User: Which surface of the target does this nanobody cover? The target is a retrotransposon gag domain-containing protein from Paspalum notatum var. saurae.

Target: MSIKMEEFLALTQGAMSVSEYRDKFLQLFRYCPEEVNTDPKKQYRFFKSLVDPLRYQFMNHTFPNCQYLINRAIVTENTRHEMEEKKRKQRAQQASSNTHPRYSGPQNFQNHPA

Starting nanobody: EVQLVESGGGLVQPGGSLRLSCAASGRTSSIFFTGWFRQAPGKGRELVASIDRDGSSTYYPDSVEGRFTISRDNAKRMVYLQMNSLRAEDTAVYYCAALAGDSDDRLLRYWGQGTQVTVSS

In silico complex, binder last:
């Protein structure tokens, strides 16, 4: 019992996906009823340990309950990952079709008579 | 419920500094996050800083990181925004906002009235 409580109190998203974090959160929150005994506390506890970009979505929106917050966090993470993957592929395509970069050395070495 | 009152706005030159204050009253023990938003004319509200209730977690977007610092004084029920190295694009109405539980166990967002910050020579 106390091992599971300590595990919940230390839980963060860290390197996990939101889905992995959700699964651990839902498994563990019952061991800490004081931290999650109202919906606002449950939402706060889930939300405070999300990675920064996802966490800031919460400050721009309100959610009717914790399940809604969790679902929106999963969708937001998937959208961000798709956009980042698209950018990486576009950058890789540009790099493979690259023409030479322009020479950018000091261009104004001119000999002016004083 | 929660009431928020901002202060400390004003006119400042580029490169200058201002400290905004947000005084909270009412059900302040139910506040989980406090943040600062800004709204320039014709634009939407942009989050520029947030802090959780124990101060262990803060956020800044890239546009203000390194220049703005959010802090809290729980004894005074105050949240502050220190704004340094101000630029013309920082001109906006700045709003304090809080996410808090209400008496019906709903999570609500509360806003202050806003304080004007103008960065101009």
């Amino acid at each position: 019992m106390s091992i599971k409580m300590e595990e919940f109190l230390a839980l963060t998203q860290g390197a996990m996906s939101v889905s992995e974090y959700r699964d651990k959160f839902l498994q563990l929150f019952r061991y800490c009823p004081e931290e999650v005994n109202t919906d606002p506390k449950k939402q706060y506890r889930f939300f405070k340990s999300l990675v920064d970009p996802l966490r800031y979505q919460f400050m721009n929106h309100t959610f009717p309950n914790c399940q809604y917050l969790i679902n929106r966090a999963i969708v937001t993470e998937n959208t961000r990952h798709e956009m980042e993957e698209k950018k990486r592929k576009q950058r890789a395509q540009q790099a493979s079709s690259n023409t030479h970069p322009r020479y950018s050395g000091p261009q104004n070495f001119q000999n002016h008579p004083a | 419920e929660v009431q928020l009152v901002e202060s400390g706005g004003g006119l400042v030159q580029p490169g200058g500094s201002l400290r905004l204050s947000c005084a909270a009253s009412g059900r302040t023990s139910s506040i989980f996050f406090t943040g600062w938003f800004r709204q320039a004319p014709g634009k939407g509200r942009e989050l520029v800083a947030s802090i959780d209730r124990d101060g262990s977690s803060t956020y800044y977007p890239d546009s203000v990181e390194g220049r703005f610092t959010i802090s809290r004084d729980n004894a005074k029920r105050m949240v502050y925004l220190q704004m340094n190295s101000l630029r013309a694009e920082d001109t906006a109405v700045y709003y304090c906002a809080a996410l808090a539980g209400d008496s019906d166990d709903r999570l609500l967002r509360y806003w202050g009235q806003g304080t004007q910050v103008t960065v101009s020579s």

Reply: It covers a helical face bearing the target's Pro40, Lys41, Tyr44 and Phe47, and extends past Arg55 and Tyr56 to a loop containing Met59 and Asn60. All three CDRs and some framework residues take part. Structures and outcomes here all come from computation, with nothing measured at the bench.

Numbering is sequential along each chain, not by an antibody scheme. Each mutant is built on and compared with the reference, the best design so far.

User: What happens with D52G in CDR2, plus L99V and R109W in CDR3?

Reply: This mutant is predicted to bind far worse. In the reference, binder Asp52 rests against target Tyr44, Leu99 lies on target Phe58 and Met59, and Arg109 hydrogen-bonds to the backbone of target Met59 and Asn60. The mutant has no reliable placement, and the blame cannot be divided among the three mutations.

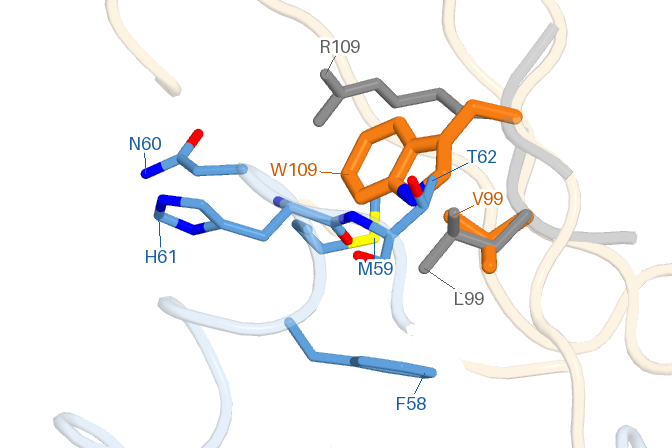
R109W and L99V overlaid on the reference pose near target Phe58 to Thr62, with old side chains gray, new ones orange and target residues blue. Dashes in these pictures mark polar contacts in a single prediction; the text counts only contacts that most of the models share.

User: And F33D in CDR1, with D105N and R106Y in CDR3?

Reply: It scores far below the reference, and its position on the target becomes uncertain. Binder Phe33 normally sits among target Tyr44, Phe47 and Met59, while Asp105 meets target Thr38 and Arg106 just brushes target Pro40. A charge in Phe33's greasy site is a plausible culprit, though it is not tested alone.

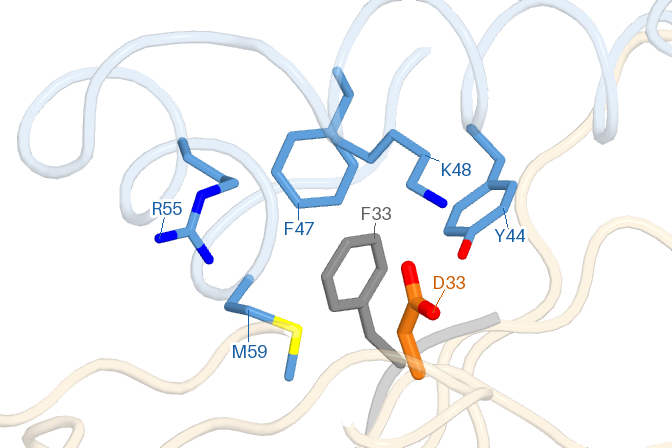
F33D overlaid on the reference pose near target Tyr44, Phe47 and Met59.

User: How about G35L, L99F and L107A?

Reply: The mutant is less likely to bind, by the model, and no dependable pose emerges. It adds bulk at binder Gly35 and Leu99, both near target Met59, and trims Leu107, which covers target Pro40, Gln43 and Phe58. Crowding, lost packing or both could be responsible.

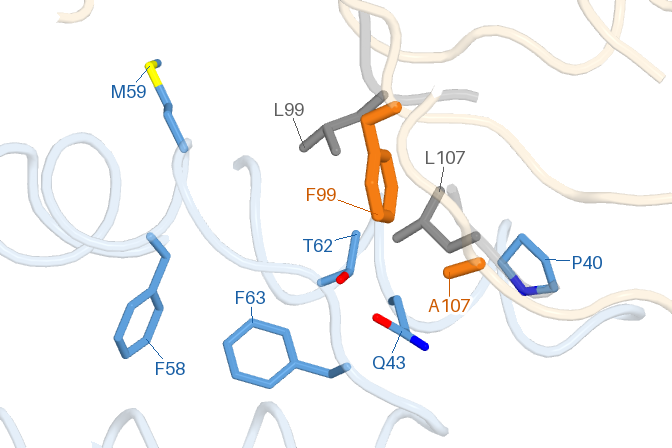
L107A and L99F near target Pro40, Gln43, Phe58 and Met59.

User: What does Y59E in CDR2 do alone?

Reply: It is predicted to be very harmful. Binder Tyr59 leans on target Tyr56, and with glutamate there the model cannot settle on an arrangement. A negative charge probably suits this partly nonpolar patch poorly.

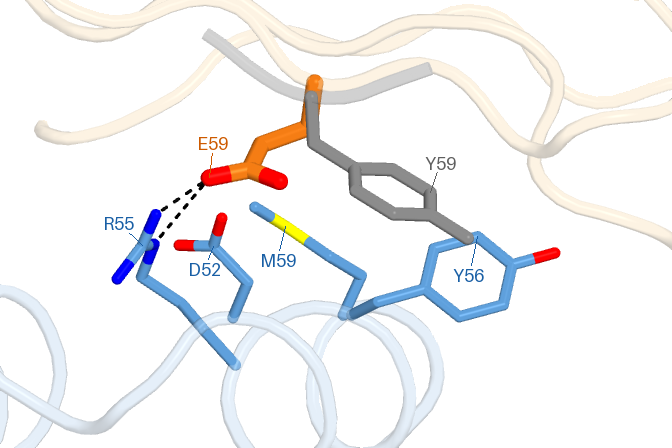
Y59E near target Asp52, Arg55, Tyr56 and Met59.

User: What about R53Y, Y59V and L107I?

Reply: This mutant is far less likely to bind, by the model. It alters three packing contacts at once: binder Arg53 with target Tyr44, Tyr59 with target Tyr56, and Leu107 with target Pro40, Gln43 and Phe58. With no trustworthy structure, the cause stays open.

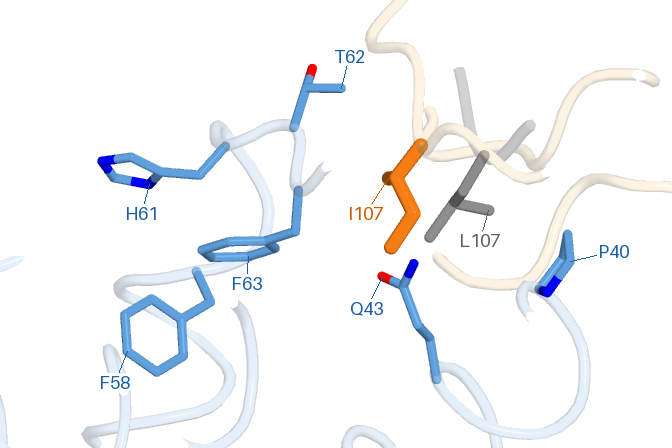
L107I near target Pro40, Gln43 and Phe58.

User: How does F32S in CDR1 fare?

Reply: It scores far below the reference. The ring of binder Phe32 spans target Pro40, Lys41 and Tyr44, whereas the serine mutant finds no clear seat. Serine is presumably too small and polar to cover that stretch of helix.

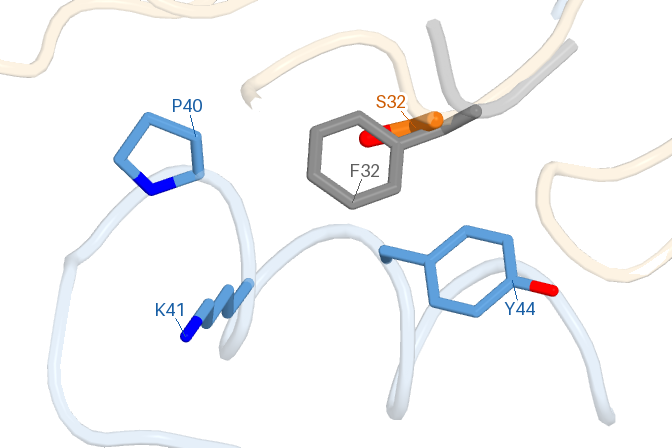
F32S beside target Pro40, Lys41 and Tyr44.

User: And S50N, T58Y and Y59I, all in CDR2?

Reply: This mutant is predicted to bind better and becomes the reference. The mutated residues' own contacts do not explain why. Binder Asn50 only grazes target Met59, where serine packs against it; Tyr58, like threonine, hardly reaches target Arg55; and Ile59 gives up the contact with target Tyr56.

Elsewhere, binder Asp54 gains a hydrogen bond to target Tyr44 and a salt bridge to target Arg45, and framework Phe37 meets target Asn60, while Ser57 loses its hydrogen bond to target Arg55. The gain may come from how the loop settles as a whole.

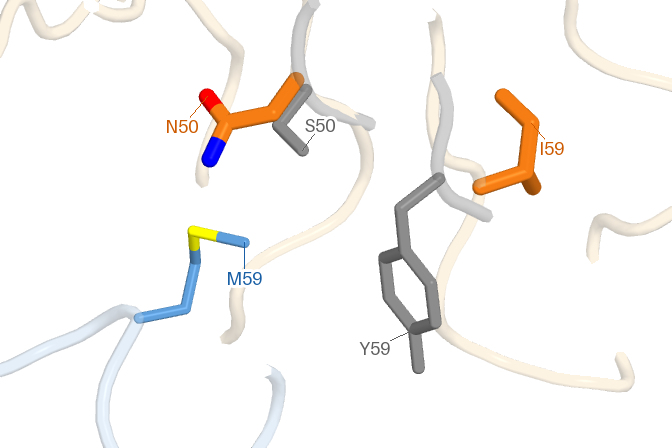
Y59I and S50N near target Met59, with the old binder overlaid on the new pose.

User: Staying in CDR2, what about D52Q, D54Y and S56T?

Reply: The combination is predicted to be very harmful, leaving no convincing pose. In the reference, both binder aspartates contact target Tyr44 and pair with target Lys48, and Asp54 also pairs with target Arg45. Ser56 merely skims that lysine. Removing two negative charges beside a positive patch is a likely cost.

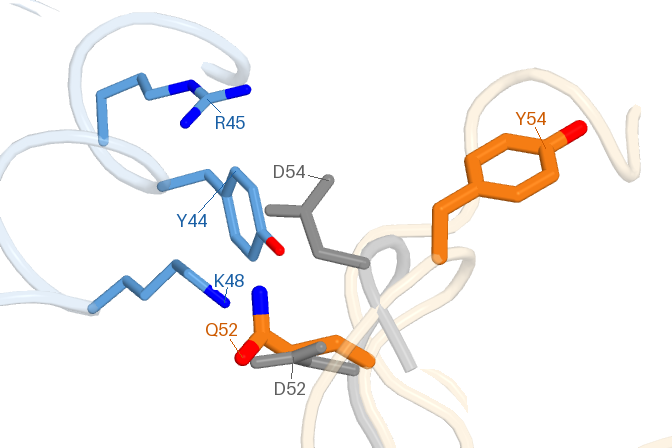
D54Y and D52Q overlaid on the reference pose near target Tyr44, Arg45 and Lys48.

User: What comes of F33L, D52L and G101Y?

Reply: The mutant is predicted to bind far worse and cannot be placed with confidence. It removes binder Phe33's ring from target Tyr44, Phe47 and Met59, takes away Asp52's charge beside target Lys48, and enlarges Gly101 at the edge of target Pro40. Any of these could matter.

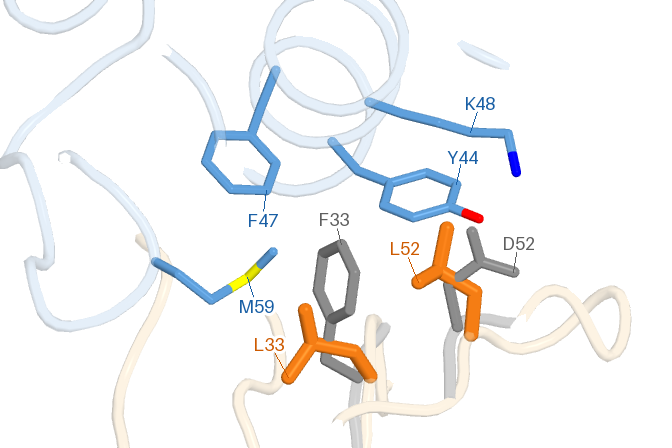
F33L and D52L overlaid on the reference pose near target Tyr44, Phe47, Lys48 and Met59.

User: What does L99I in CDR3 do?

Reply: It is predicted to be helpful and is carried forward. Binder Leu99 now has only a glancing contact with target Thr62, but isoleucine nestles against target Asn60, His61 and Thr62. The two are the same size, so branching nearer the backbone seems to fit this loop better.

Binder Asn50 also gains a hydrogen bond to target Asn60, and Arg53 and Asp54 engage target Tyr44 further. The salt bridges from Asp52 to target Lys48 and from Asp54 to target Arg45 disappear, so neither appears essential.

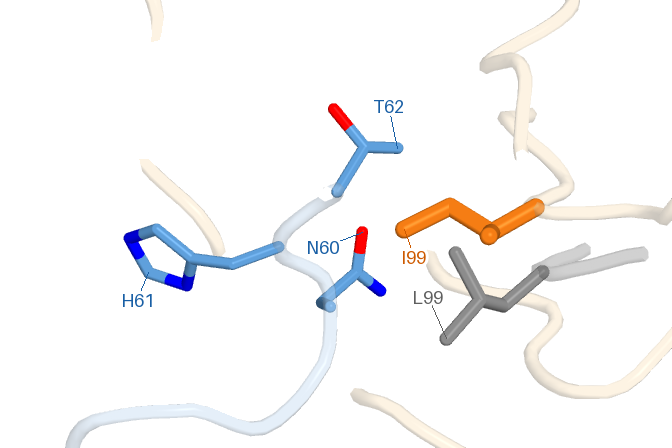
L99I beside target Asn60, His61 and Thr62.

User: And R109W by itself?

Reply: It makes the nanobody far less likely to bind, by the model. Binder Arg109 hydrogen-bonds to target Asn60, including its backbone, while the tryptophan mutant has no well-defined pose. A rigid ring probably cannot match arginine's reach and multiple donors. This might also account for the earlier triple mutant containing R109W.

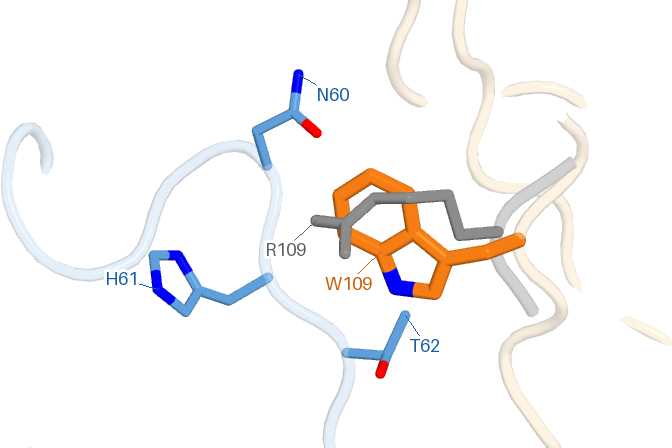
R109W overlaid on the reference pose near target Asn60, His61 and Thr62.

User: How do F32Y, N50L and L107Q do together?

Reply: They score far below the reference, with no credible placement. Leucine cannot make binder Asn50's side-chain hydrogen bond to target Asn60, glutamine makes Leu107's contact with target Pro40, Gln43 and Thr62 more polar, and tyrosine adds a hydroxyl to Phe32's ring by target Tyr44. Their effects cannot be separated here.

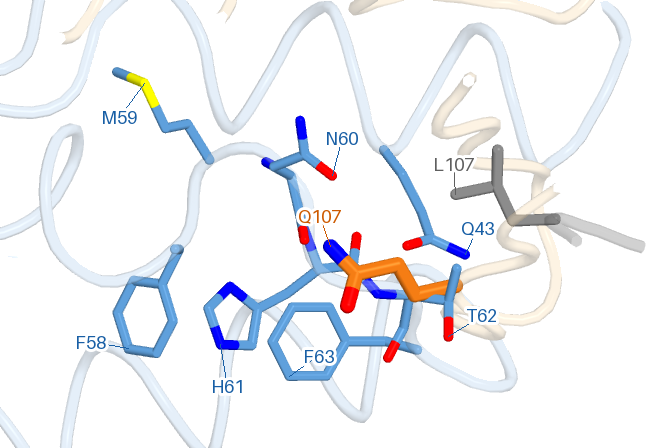
L107Q overlaid on the reference pose near target Gln43, Thr62 and neighboring residues.

User: What if Y58T restores the original threonine?

Reply: That mutant is predicted to bind worse. In the current reference, binder Tyr58 hydrogen-bonds to target Arg55 and lies against target Tyr56 and Met59; threonine scarcely reaches Arg55. The nanobody shifts, and despite some new contacts, binder Phe33 leaves target Met59 and Asn50 loses its bond to target Asn60. The larger side chain may help hold the orientation.

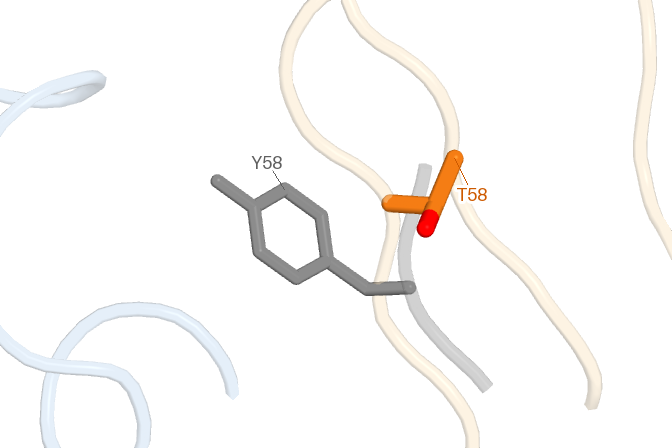
Y58T, with the old binder overlaid on the new pose.

User: And if N50S restores the original serine?

Reply: It scores above the reference and replaces it. Binder Ser50 still contacts target Asn60, but lacks asparagine's hydrogen bond and its contact with target Met59. Meanwhile binder Ser57 regains its hydrogen bond to target Arg55, and both Ser57 and Ile59 settle against target Met59. The smaller residue may let its neighbors approach. Asn50 may therefore have been just a passenger in the earlier CDR2 gain.

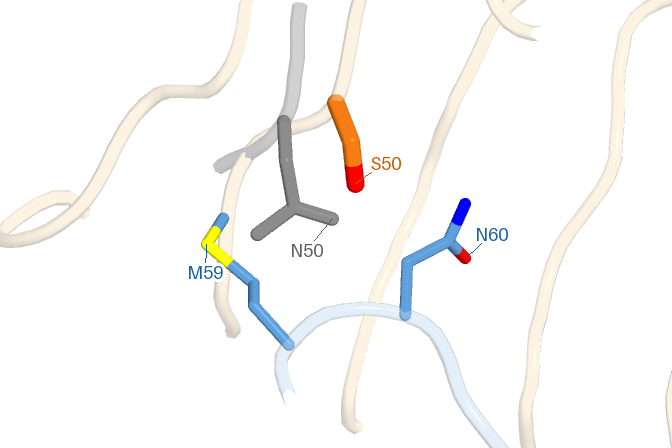
N50S beside target Met59 and Asn60.

User: What about F32Y, Y58M and L107Y?

Reply: Together they are predicted to be harmless, scoring about level with the reference, which stays. Binder Tyr32 keeps phenylalanine's contacts with target Pro40, Lys41 and Tyr44. Met58, much like tyrosine here, only skims target Met59. Tyr107 adds target Pro40 and Gln43 to leucine's contact with Thr62. However, binder Asp54 loses its hold on target Tyr44, so gains and losses may cancel.

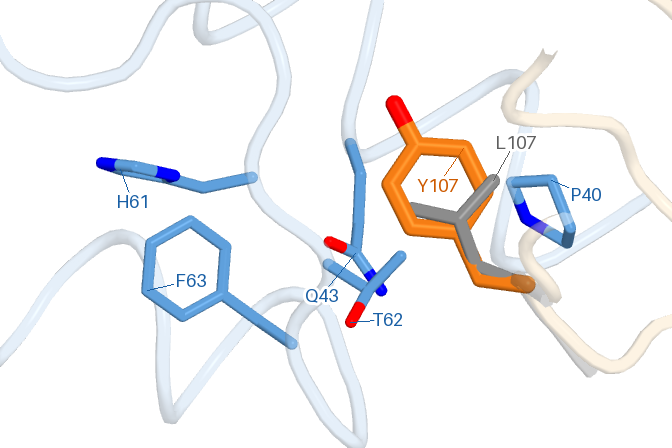
L107Y near target Pro40, Gln43 and Thr62.

User: And D52P, Y58F and D105K?

Reply: This mutant is predicted to bind far worse. It adopts a different pose, in which binder Lys105 pairs with target Glu35 and lies on target Tyr44, abandoning aspartate's contact with target Thr38. Binder Pro52 trades light contacts around target Tyr44 for a faint one with the target's own Asp52, and Phe58 has no consistent partner. A new salt bridge does not necessarily make up for a rearranged interface.

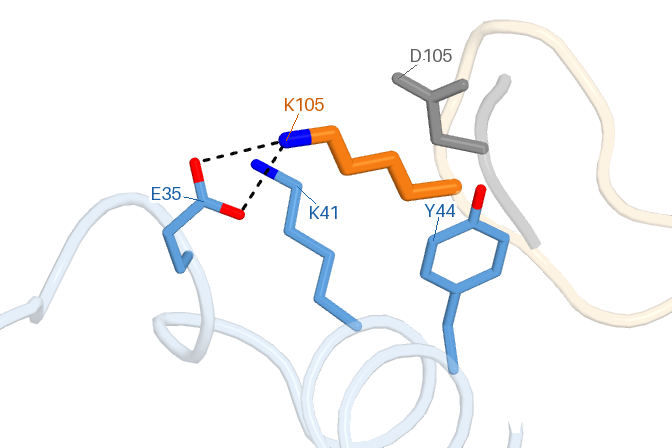
D105K near target Glu35, Lys41 and Tyr44, with the old binder overlaid on the new pose.

User: What does Y58V do?

Reply: It is less likely to bind, by the model. Binder Tyr58 lightly touches target Tyr56 and Met59, while valine makes no lasting contact. Binder Phe33 and Ser50 lose target Asn60, although Asp52 gains a hydrogen bond to target Tyr44. Such light contacts hardly explain the drop, but as with threonine, a short, branched side chain may support CDR2 less well.

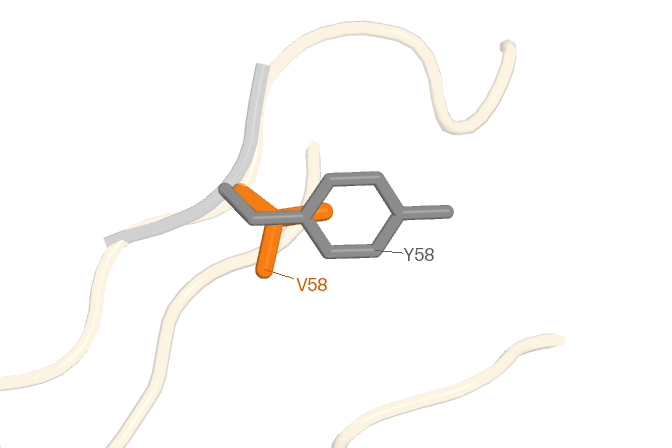
Y58V, with the old binder overlaid on the new pose.

User: Which design comes out best, and what does this target want from a binder?

Reply: The best carries T58Y, Y59I and L99I, with position 50 back to serine. It is predicted to bind far better than the start, with moderate confidence in the modelled interface.

Final nanobody: EVQLVESGGGLVQPGGSLRLSCAASGRTSSIFFTGWFRQAPGKGRELVASIDRDGSSYIYPDSVEGRFTISRDNAKRMVYLQMNSLRAEDTAVYYCAAIAGDSDDRLLRYWGQGTQVTVSS

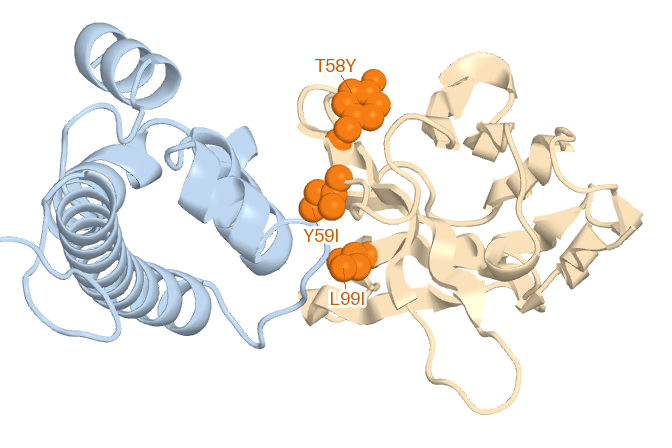
The final complex, with the target pale blue, the binder pale orange and side chains that differ from the start as orange spheres.

On the helical face, the predictions favor an aromatic ring at binder position 32, over target Pro40, Lys41 and Tyr44. Binder Phe33, Arg53 and Asp54 also gather around Tyr44 and look worth keeping, though they are changed only in combinations.

Along the target loop from Met59 to Thr62, the predictions favor isoleucine at binder position 99 for packing, arginine at 109 for hydrogen bonds to target Asn60, and a small serine at 50. Binder Ser57 and Ile59 cover target Met59. Position 58 does best with tyrosine, and methionine is tolerated in one combination; position 107 accommodates leucine or, in that same combination, tyrosine.

The predictions argue against serine at binder position 32, glutamate at 59, tryptophan at 109, and threonine or valine at 58. More tentatively, they discourage stripping the ring from position 33 or the negative charges from CDR2.